Researcher: The target is a bacterial DUF4826 domain-containing protein: MDTVDWDDPGVEEQWCNQRREETTVYLHKEGLVHGEIGSWPAWHVAPYISIWAVESLKTPGAVGWWVISGDLPTDYISASSAKHPRQALRAFAETWEDVASHMRDGTPHPSISIGPPEMSSELLPNLEKRSEILRRFADDDAMWDNDGRFIDQSS

The starting design is an 88-residue minibinder: NEGESLLSEEEIIELFSEAFDIVEETGDYEAVEEILEEYEDELGDNEAQNLFMEYLPERGGLNFRQKKRLIQILMRFLERKREKRKRR

Co-folded model of the target and the binder:
């Protein structure tokens, strides 16, 4: 564990595969009817965070949903208002802030679920802080300036 | 970490700022690891993790690779700390 090198391509691939499996299991548990989950994250920083594109069955080839997975709650959102993983990350941050606000006020959130219920006692106290972290990552141009690099196979 | 930290939130932020400066100026990630080890009792919890992750994106002058490497260093350090707690 102390010898793990996340820059090693094999180590990184293993972590990403674990997050993809977590995403697969999560969406099945949520009952989402969906197409293919991307074979690789749309954006990630191992071992903390990954964003996954999930295909729409109604519009094959289009991203229907985004999933967030890592050392944080697992969640998904519709891609209807988020067409890029950076926009998706902002949307997760906004959603988590809204859920945290309802929890702070003692009002039930109407329909939003974040992560497995069995983890809620450890995750909920930090949800507001995690939402702020996601927002700051989304707002940091440096974290996205290499977008073309991780997809440089396109040119 | 409530009740165990010898450092205030502001002091923890200053330590992480020092670590970020070292990386920007010298690229010496081993020096960052030494800072984490020196302050293990103060930095090995969720509060310190959250402060690191909150302030790293705000740090100008670091590129994606540098920020990624810093996150990895912190996460390895925290995993070692979690393993020590399990052994008790």
């Amino acid at each position: 564990m102390d010898t793990v090198d996340w820059d090693d391509p094999g180590v990184e691939e293993q972590w990403c595969n674990q997050r993809r499996e977590e995403t697969t299991v999560y969406l099945h548990k949520e009952g989402l009817v969906h197409g293919e989950i991307g074979s690789w994250p749309a954006w990630h920083v191992a071992p903390y965070i990954s964003i996954w594109a999930v295909e729409s069955l109604k519009t094959p080839g289009a991203v229907g949903w985004w999933v967030i997975s890592g050392d944080l709650p697992t969640d998904y959102i519709s891609a209807s208002s988020a067409k890029h993983p950076r926009q998706a990350l902002r949307a997760f941050a906004e959603t988590w802030e809204d859920v945290a606000s309802h929890m702070r006020d003692g009002t039930p959130h109407p329909s939003i679920s974040i992560g497995p219920p069995e983890m809620s006692s450890e995750l909920l106290p930090n949800l507001e802080k995690r939402s702020e972290i996601l927002r700051r990552f989304a707002d940091d141009d440096a974290m996205w300036d290499n977008d073309g690099r991780f997809i440089d196979q396109s040119s | 970490n409530e009740g165990e930290s010898l450092l205030s939130e502001e002091e923890i932020i200053e330590l992480f700022s020092e670590a970020f400066d070292i990386v920007e100026e010298t690229g010496d990630y081993e020096a960052v690891e030494e800072i984490l080890e020196e302050y293990e009792d103060e930095l090995g919890d969720n509060e310190a993790q959250n402060l690191f992750m909150e302030y790293l994106p705000e740090r100008g002058g670091l590129n994606f690779r540098q920020k990624k490497r810093l996150i990895q260093i912190l996460m390895r350090f925290l995993e070692r700390k979690r393993e020590k707690r399990k052994r008790r």

Where do they meet?

Modeller: Binder helix 3 lies against the target's K129, I133, R136 and F137, while helix 4 reaches its W6, V45, P47 and M143. Every structure and outcome here is computed, not measured. Each mutant is built on and compared with the reference, the best design so far.

Researcher: What do P57Y in helix 3 and Q72Y in helix 4 do?

Modeller: The mutant ranks far worse, and the model cannot place it reliably. In the reference, P57 rests against the target's R136, F137 and D140, and Q72 against its W6. Tyrosine may be awkwardly large at either spot.

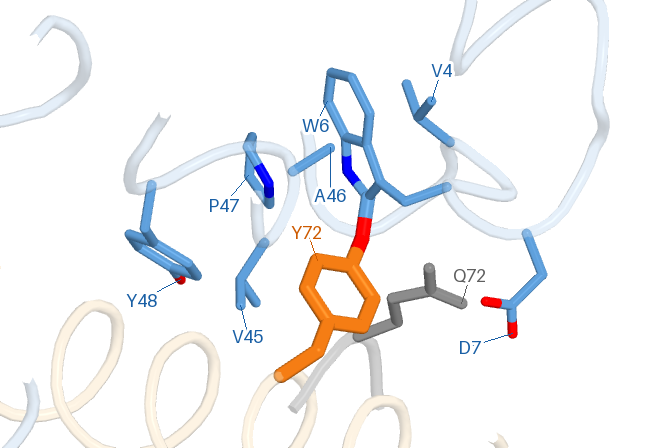
Q72Y near the target's W6, D7 and P47, with the old side chain gray, the new one orange and target residues blue. Each close-up shows one of several predicted models, with close polar atoms joined by dashes; the text counts only contacts that most of the models share.

Researcher: And I12L in helix 1, with Y55E in helix 3?

Modeller: That is predicted to bind better and becomes the reference. Position 12 makes no lasting contact either way, and both residues at 55 only graze the target's R136. Elsewhere, binder Q72 gains a hydrogen bond to target D7. Glutamate may suit the nearby arginine's positive charge, but the contacts explain little.

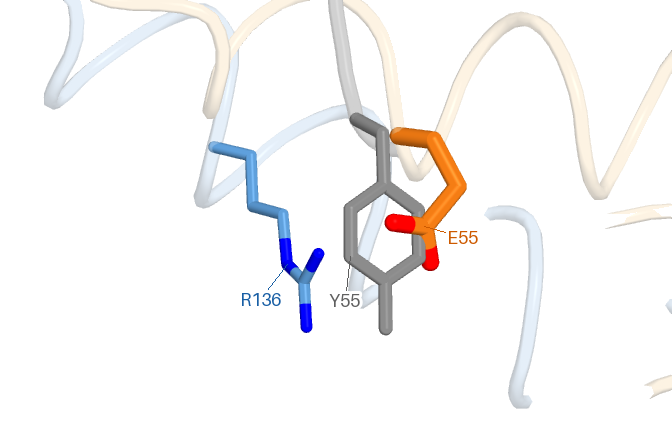
Y55E beside the target's R136.

Researcher: How about Q72I and R82P, both in helix 4?

Modeller: The mutant is far less likely to bind, by the model, and its position is uncertain. Isoleucine cannot make Q72's hydrogen bond to target D7. Proline cannot keep R82's salt bridge to target D71, and it tends to break helices. Either could be responsible.

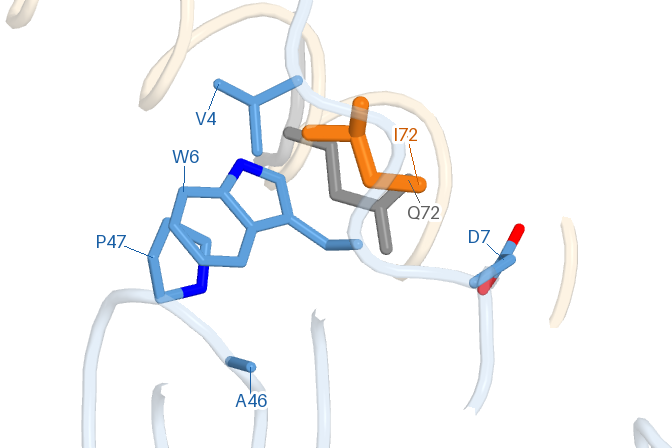
Q72I, laid onto the reference pose, near the target's W6 and D7.

Researcher: What happens with P57L and K67Q?

Modeller: They rank far worse. L57 keeps the target's R136, adding a backbone hydrogen bond, but trades its F137 and D140 for I133. In helix 4, K67 forms a salt bridge with target D140 and lies against M143, whereas neutral glutamine only brushes D140. Binder N50 and E54 also lose contacts while N46 and I71 gain some, suggesting a shifted fit.

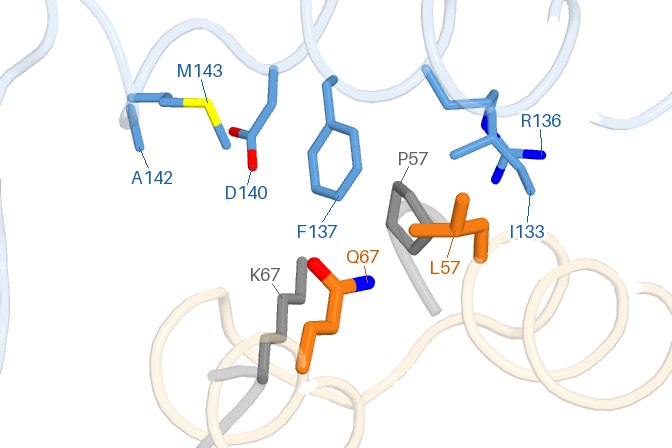
P57L and K67Q among the target's I133, R136, F137, D140 and M143.

Researcher: What about M53W in helix 3 and M75H in helix 4?

Modeller: This mutant is predicted to bind far worse, with no dependable binding position. M53 normally nestles against the target's Y48 and I133, and M75 against its P47 and D71. Flexible methionines can adapt to a surface, which a bulky tryptophan or polar histidine may fail to do here.

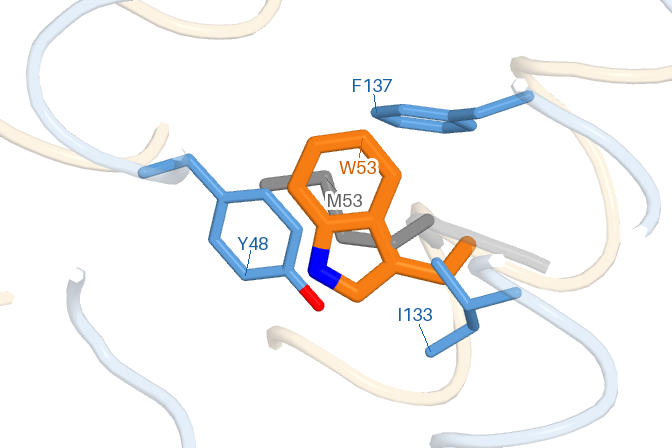
M53W, laid onto the reference pose, by the target's Y48, I133 and F137.

Researcher: Suppose we make E9R in helix 1 and F64I in helix 4.

Modeller: Binding becomes far less likely, by the model, which settles on no clear arrangement. E9 has a salt bridge with target K129, so arginine would turn attraction into repulsion. F64 leans on target M143, and the shorter, branched isoleucine may cover it poorly.

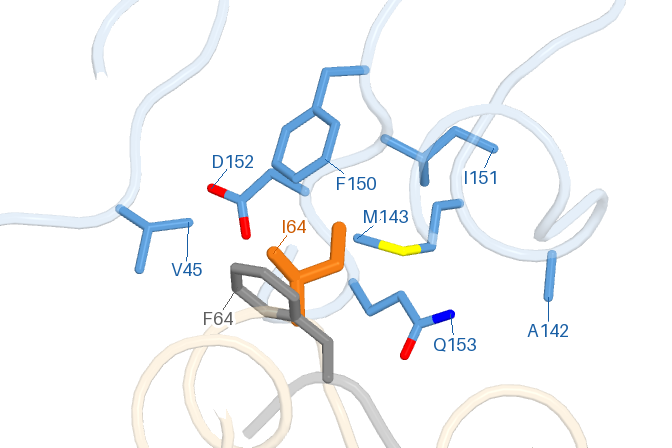
F64I near the target's V45, M143 and I151.

Researcher: How do R76W and R87I fare, further along helix 4?

Modeller: They rank worse. R76 touches the target's T3 and hydrogen-bonds to the backbone of its V4, while tryptophan keeps only the T3 contact. Neither residue at 87 engages the target consistently, so losing that bond or charge at 76 is a plausible, unproven cause.

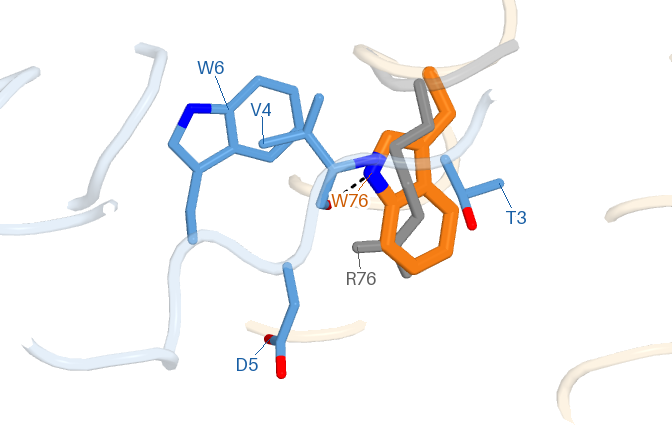
R76W beside the target's T3 and V4.

Researcher: And two tyrosines, F64Y and K67Y?

Modeller: The pair is predicted to bind far worse, and no trustworthy complex emerges. Both original residues touch target M143. Y64 adds a hydroxyl at a nonpolar contact, and Y67 lacks the charge for the salt bridge to target D140. Their effects cannot be separated.

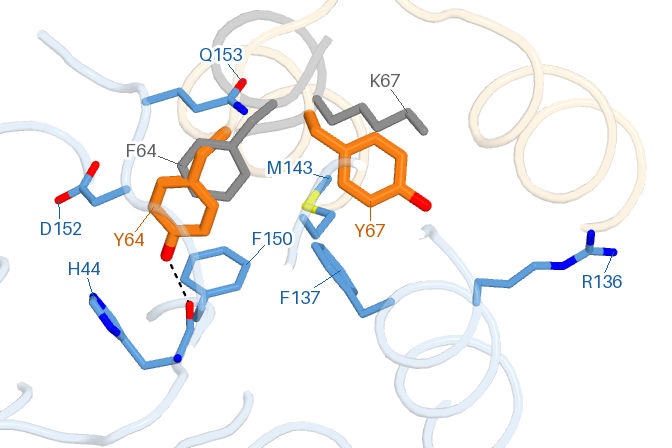
F64Y and K67Y near the target's H44, F137 and M143.

Researcher: What do Q49E and E58F do in helix 3?

Modeller: The mutant ranks far worse, without a reliable placement. Q49 hydrogen-bonds to the target's D71, where glutamate would bring two negative charges together. Phenylalanine at 58 also gives up a salt bridge to target R136. Both changes appear to work against the local charges.

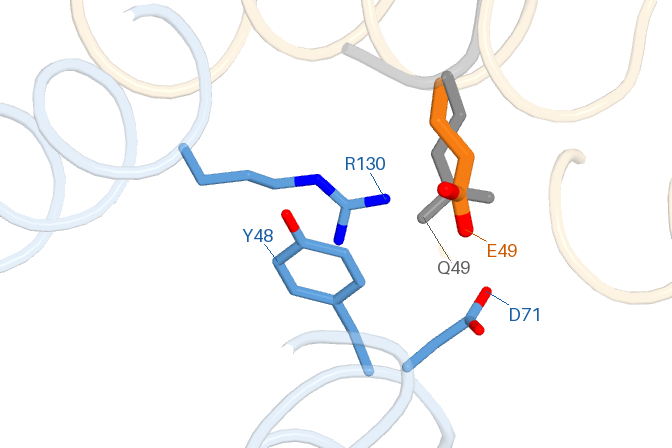
Q49E, laid onto the reference pose, near the target's Y48, D71 and R130.

Researcher: What if we remove two acids there, with E54Q and E55A?

Modeller: By the model, that is far less likely to bind. E54 forms salt bridges with the target's K129 and R136, despite the like-charged E132 nearby. Glutamine only skims all three, and A55 loses the light touch on R136. Binder P57 also comes away from the target's R136, F137 and D140. I infer that negative charge helps seat helix 3.

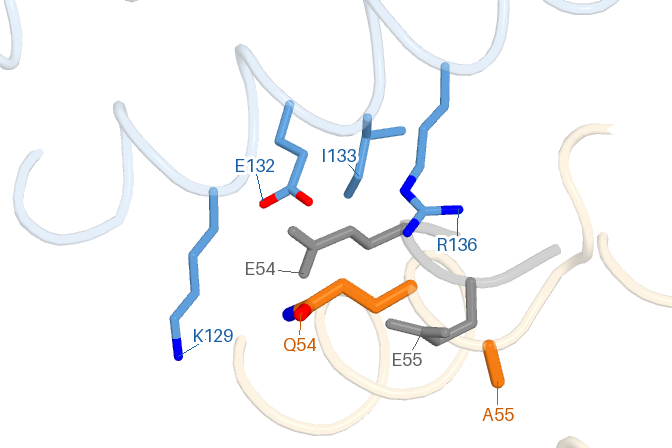
E54Q and E55A opposite the target's K129, E132 and R136.

Researcher: How about N46D and P57F, in the same helix?

Modeller: They are predicted to bind worse. D46 sits more closely against target N126, and F57 keeps proline's partners while adding target M143. Binder Q49 also gains a hydrogen bond to target Y48. However, binder N50 loses target I133, and E54 loses its salt bridge to K129. The larger ring may nudge the helix aside, though D46 could contribute.

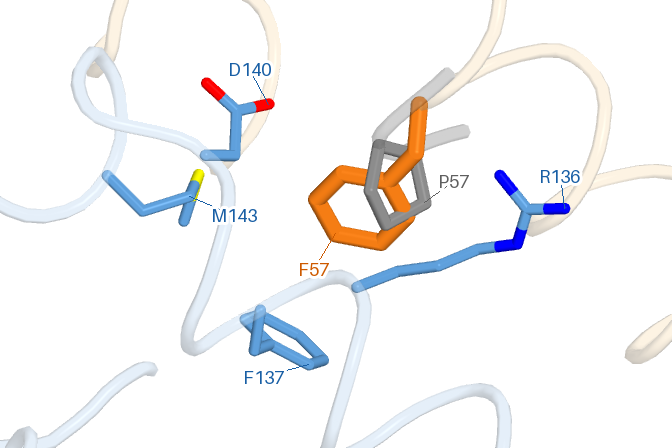
P57F against the target's R136, F137, D140 and M143.

Researcher: And F64V with R76Q?

Modeller: This mutant ranks far worse, and where it sits is unclear. Valine offers target M143 much less surface than phenylalanine does. Glutamine is neutral and shorter than arginine, so it may not reach the target's T3 and V4.

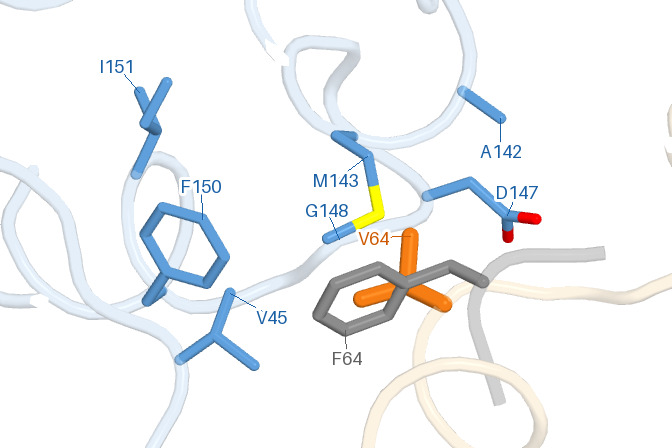
F64V near the target's V45, M143 and I151.

Researcher: What about lysine at two positions, Q49K and R76K?

Modeller: The mutant is more likely to bind, by the model, and becomes the reference. K49 replaces a hydrogen bond to target D71 with a salt bridge, despite the target's positive R130 nearby. K76 keeps target T3 but loses the V4 backbone bond. Binder R82 lets go of D71, M53 gains target F137, and Q72 moves its hydrogen bond from target D7 to the backbone of A46. The new charge pair at 49 is a plausible explanation.

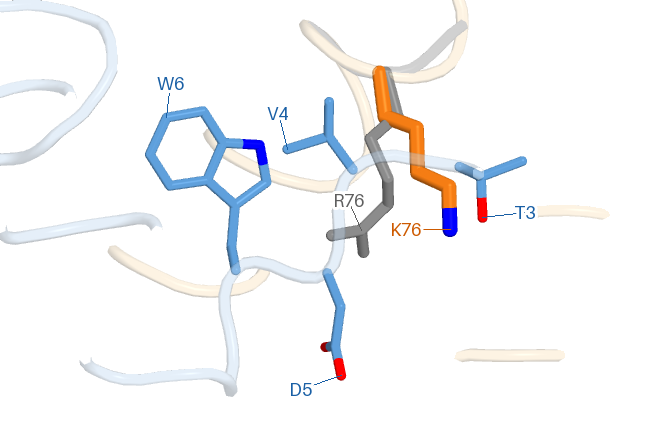
R76K beside the target's T3 and V4.

Researcher: What happens with L51M in helix 3 and K68A in helix 4?

Modeller: They are predicted to bind far worse, with no convincing docked position. L51 has no regular target contact, but K68 forms a salt bridge with target E12 and lies along V45. Alanine can supply neither the charge nor the reach, although M51 might also disturb the binder's fold.

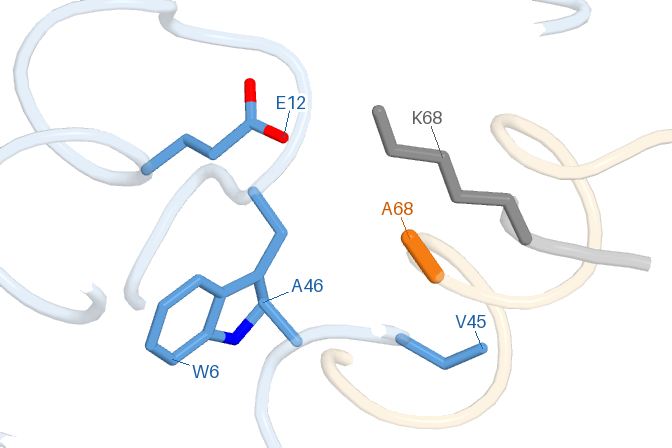
K68A near the target's E12 and V45.

Researcher: And G27E, in a loop, with K76R?

Modeller: It ranks about the same, so the reference stays. Position 27 makes no steady contact either way, and arginine at 76 touches target V4 in place of T3. Either basic residue seems acceptable there, which points to Q49K for the earlier gain, provided G27E masks nothing.

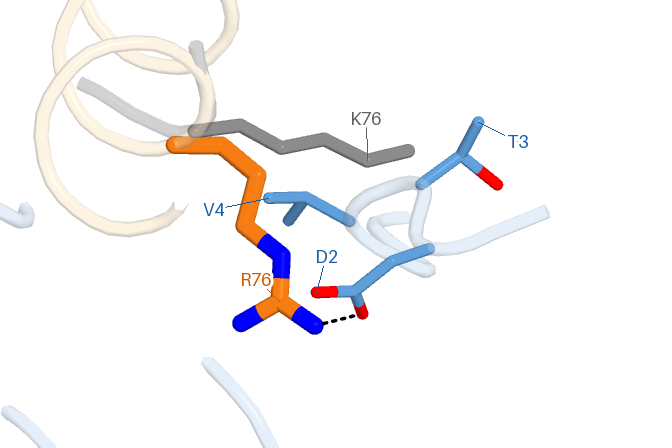
K76R beside the target's T3 and V4.

Researcher: Which design is best overall?

Modeller: The one carrying I12L, Q49K, Y55E and R76K. It ranks far better than the start, with a confidently predicted interface in which E55 now forms a salt bridge with target R136.

Its sequence is: NEGESLLSEEELIELFSEAFDIVEETGDYEAVEEILEEYEDELGDNEAKNLFMEELPERGGLNFRQKKRLIQILMKFLERKREKRKRR

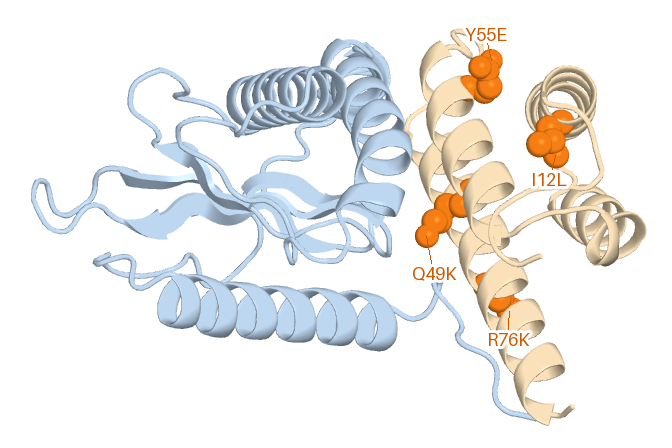
The final complex, with the target pale blue, the binder pale orange and side chains that differ from the start as orange spheres.

Researcher: So what does this target want from a binder?

Modeller: The predictions favor matched charges around a close-fitting nonpolar center, though paired changes leave individual roles inferred. Acids at binder positions 9, 54, 55 and 58 face the target's K129 and R136. Lysines at 49, 67 and 68 pair with its D71, D140 and E12, respectively, and either lysine or arginine suits 76.

In the center, they favor binder M53 against target Y48, I133 and F137, with compact P57 and I71 also on F137. F64 covers the target's V45, M143 and I151, M75 meets its P47, and polar Q72 lies against its W6 while hydrogen-bonding nearby.

They argue against neutralizing or reversing the paired charges, enlarging 53 or 57, replacing F64, or putting proline into helix 4. Extra contact at one position is not enough when its neighbors lose theirs.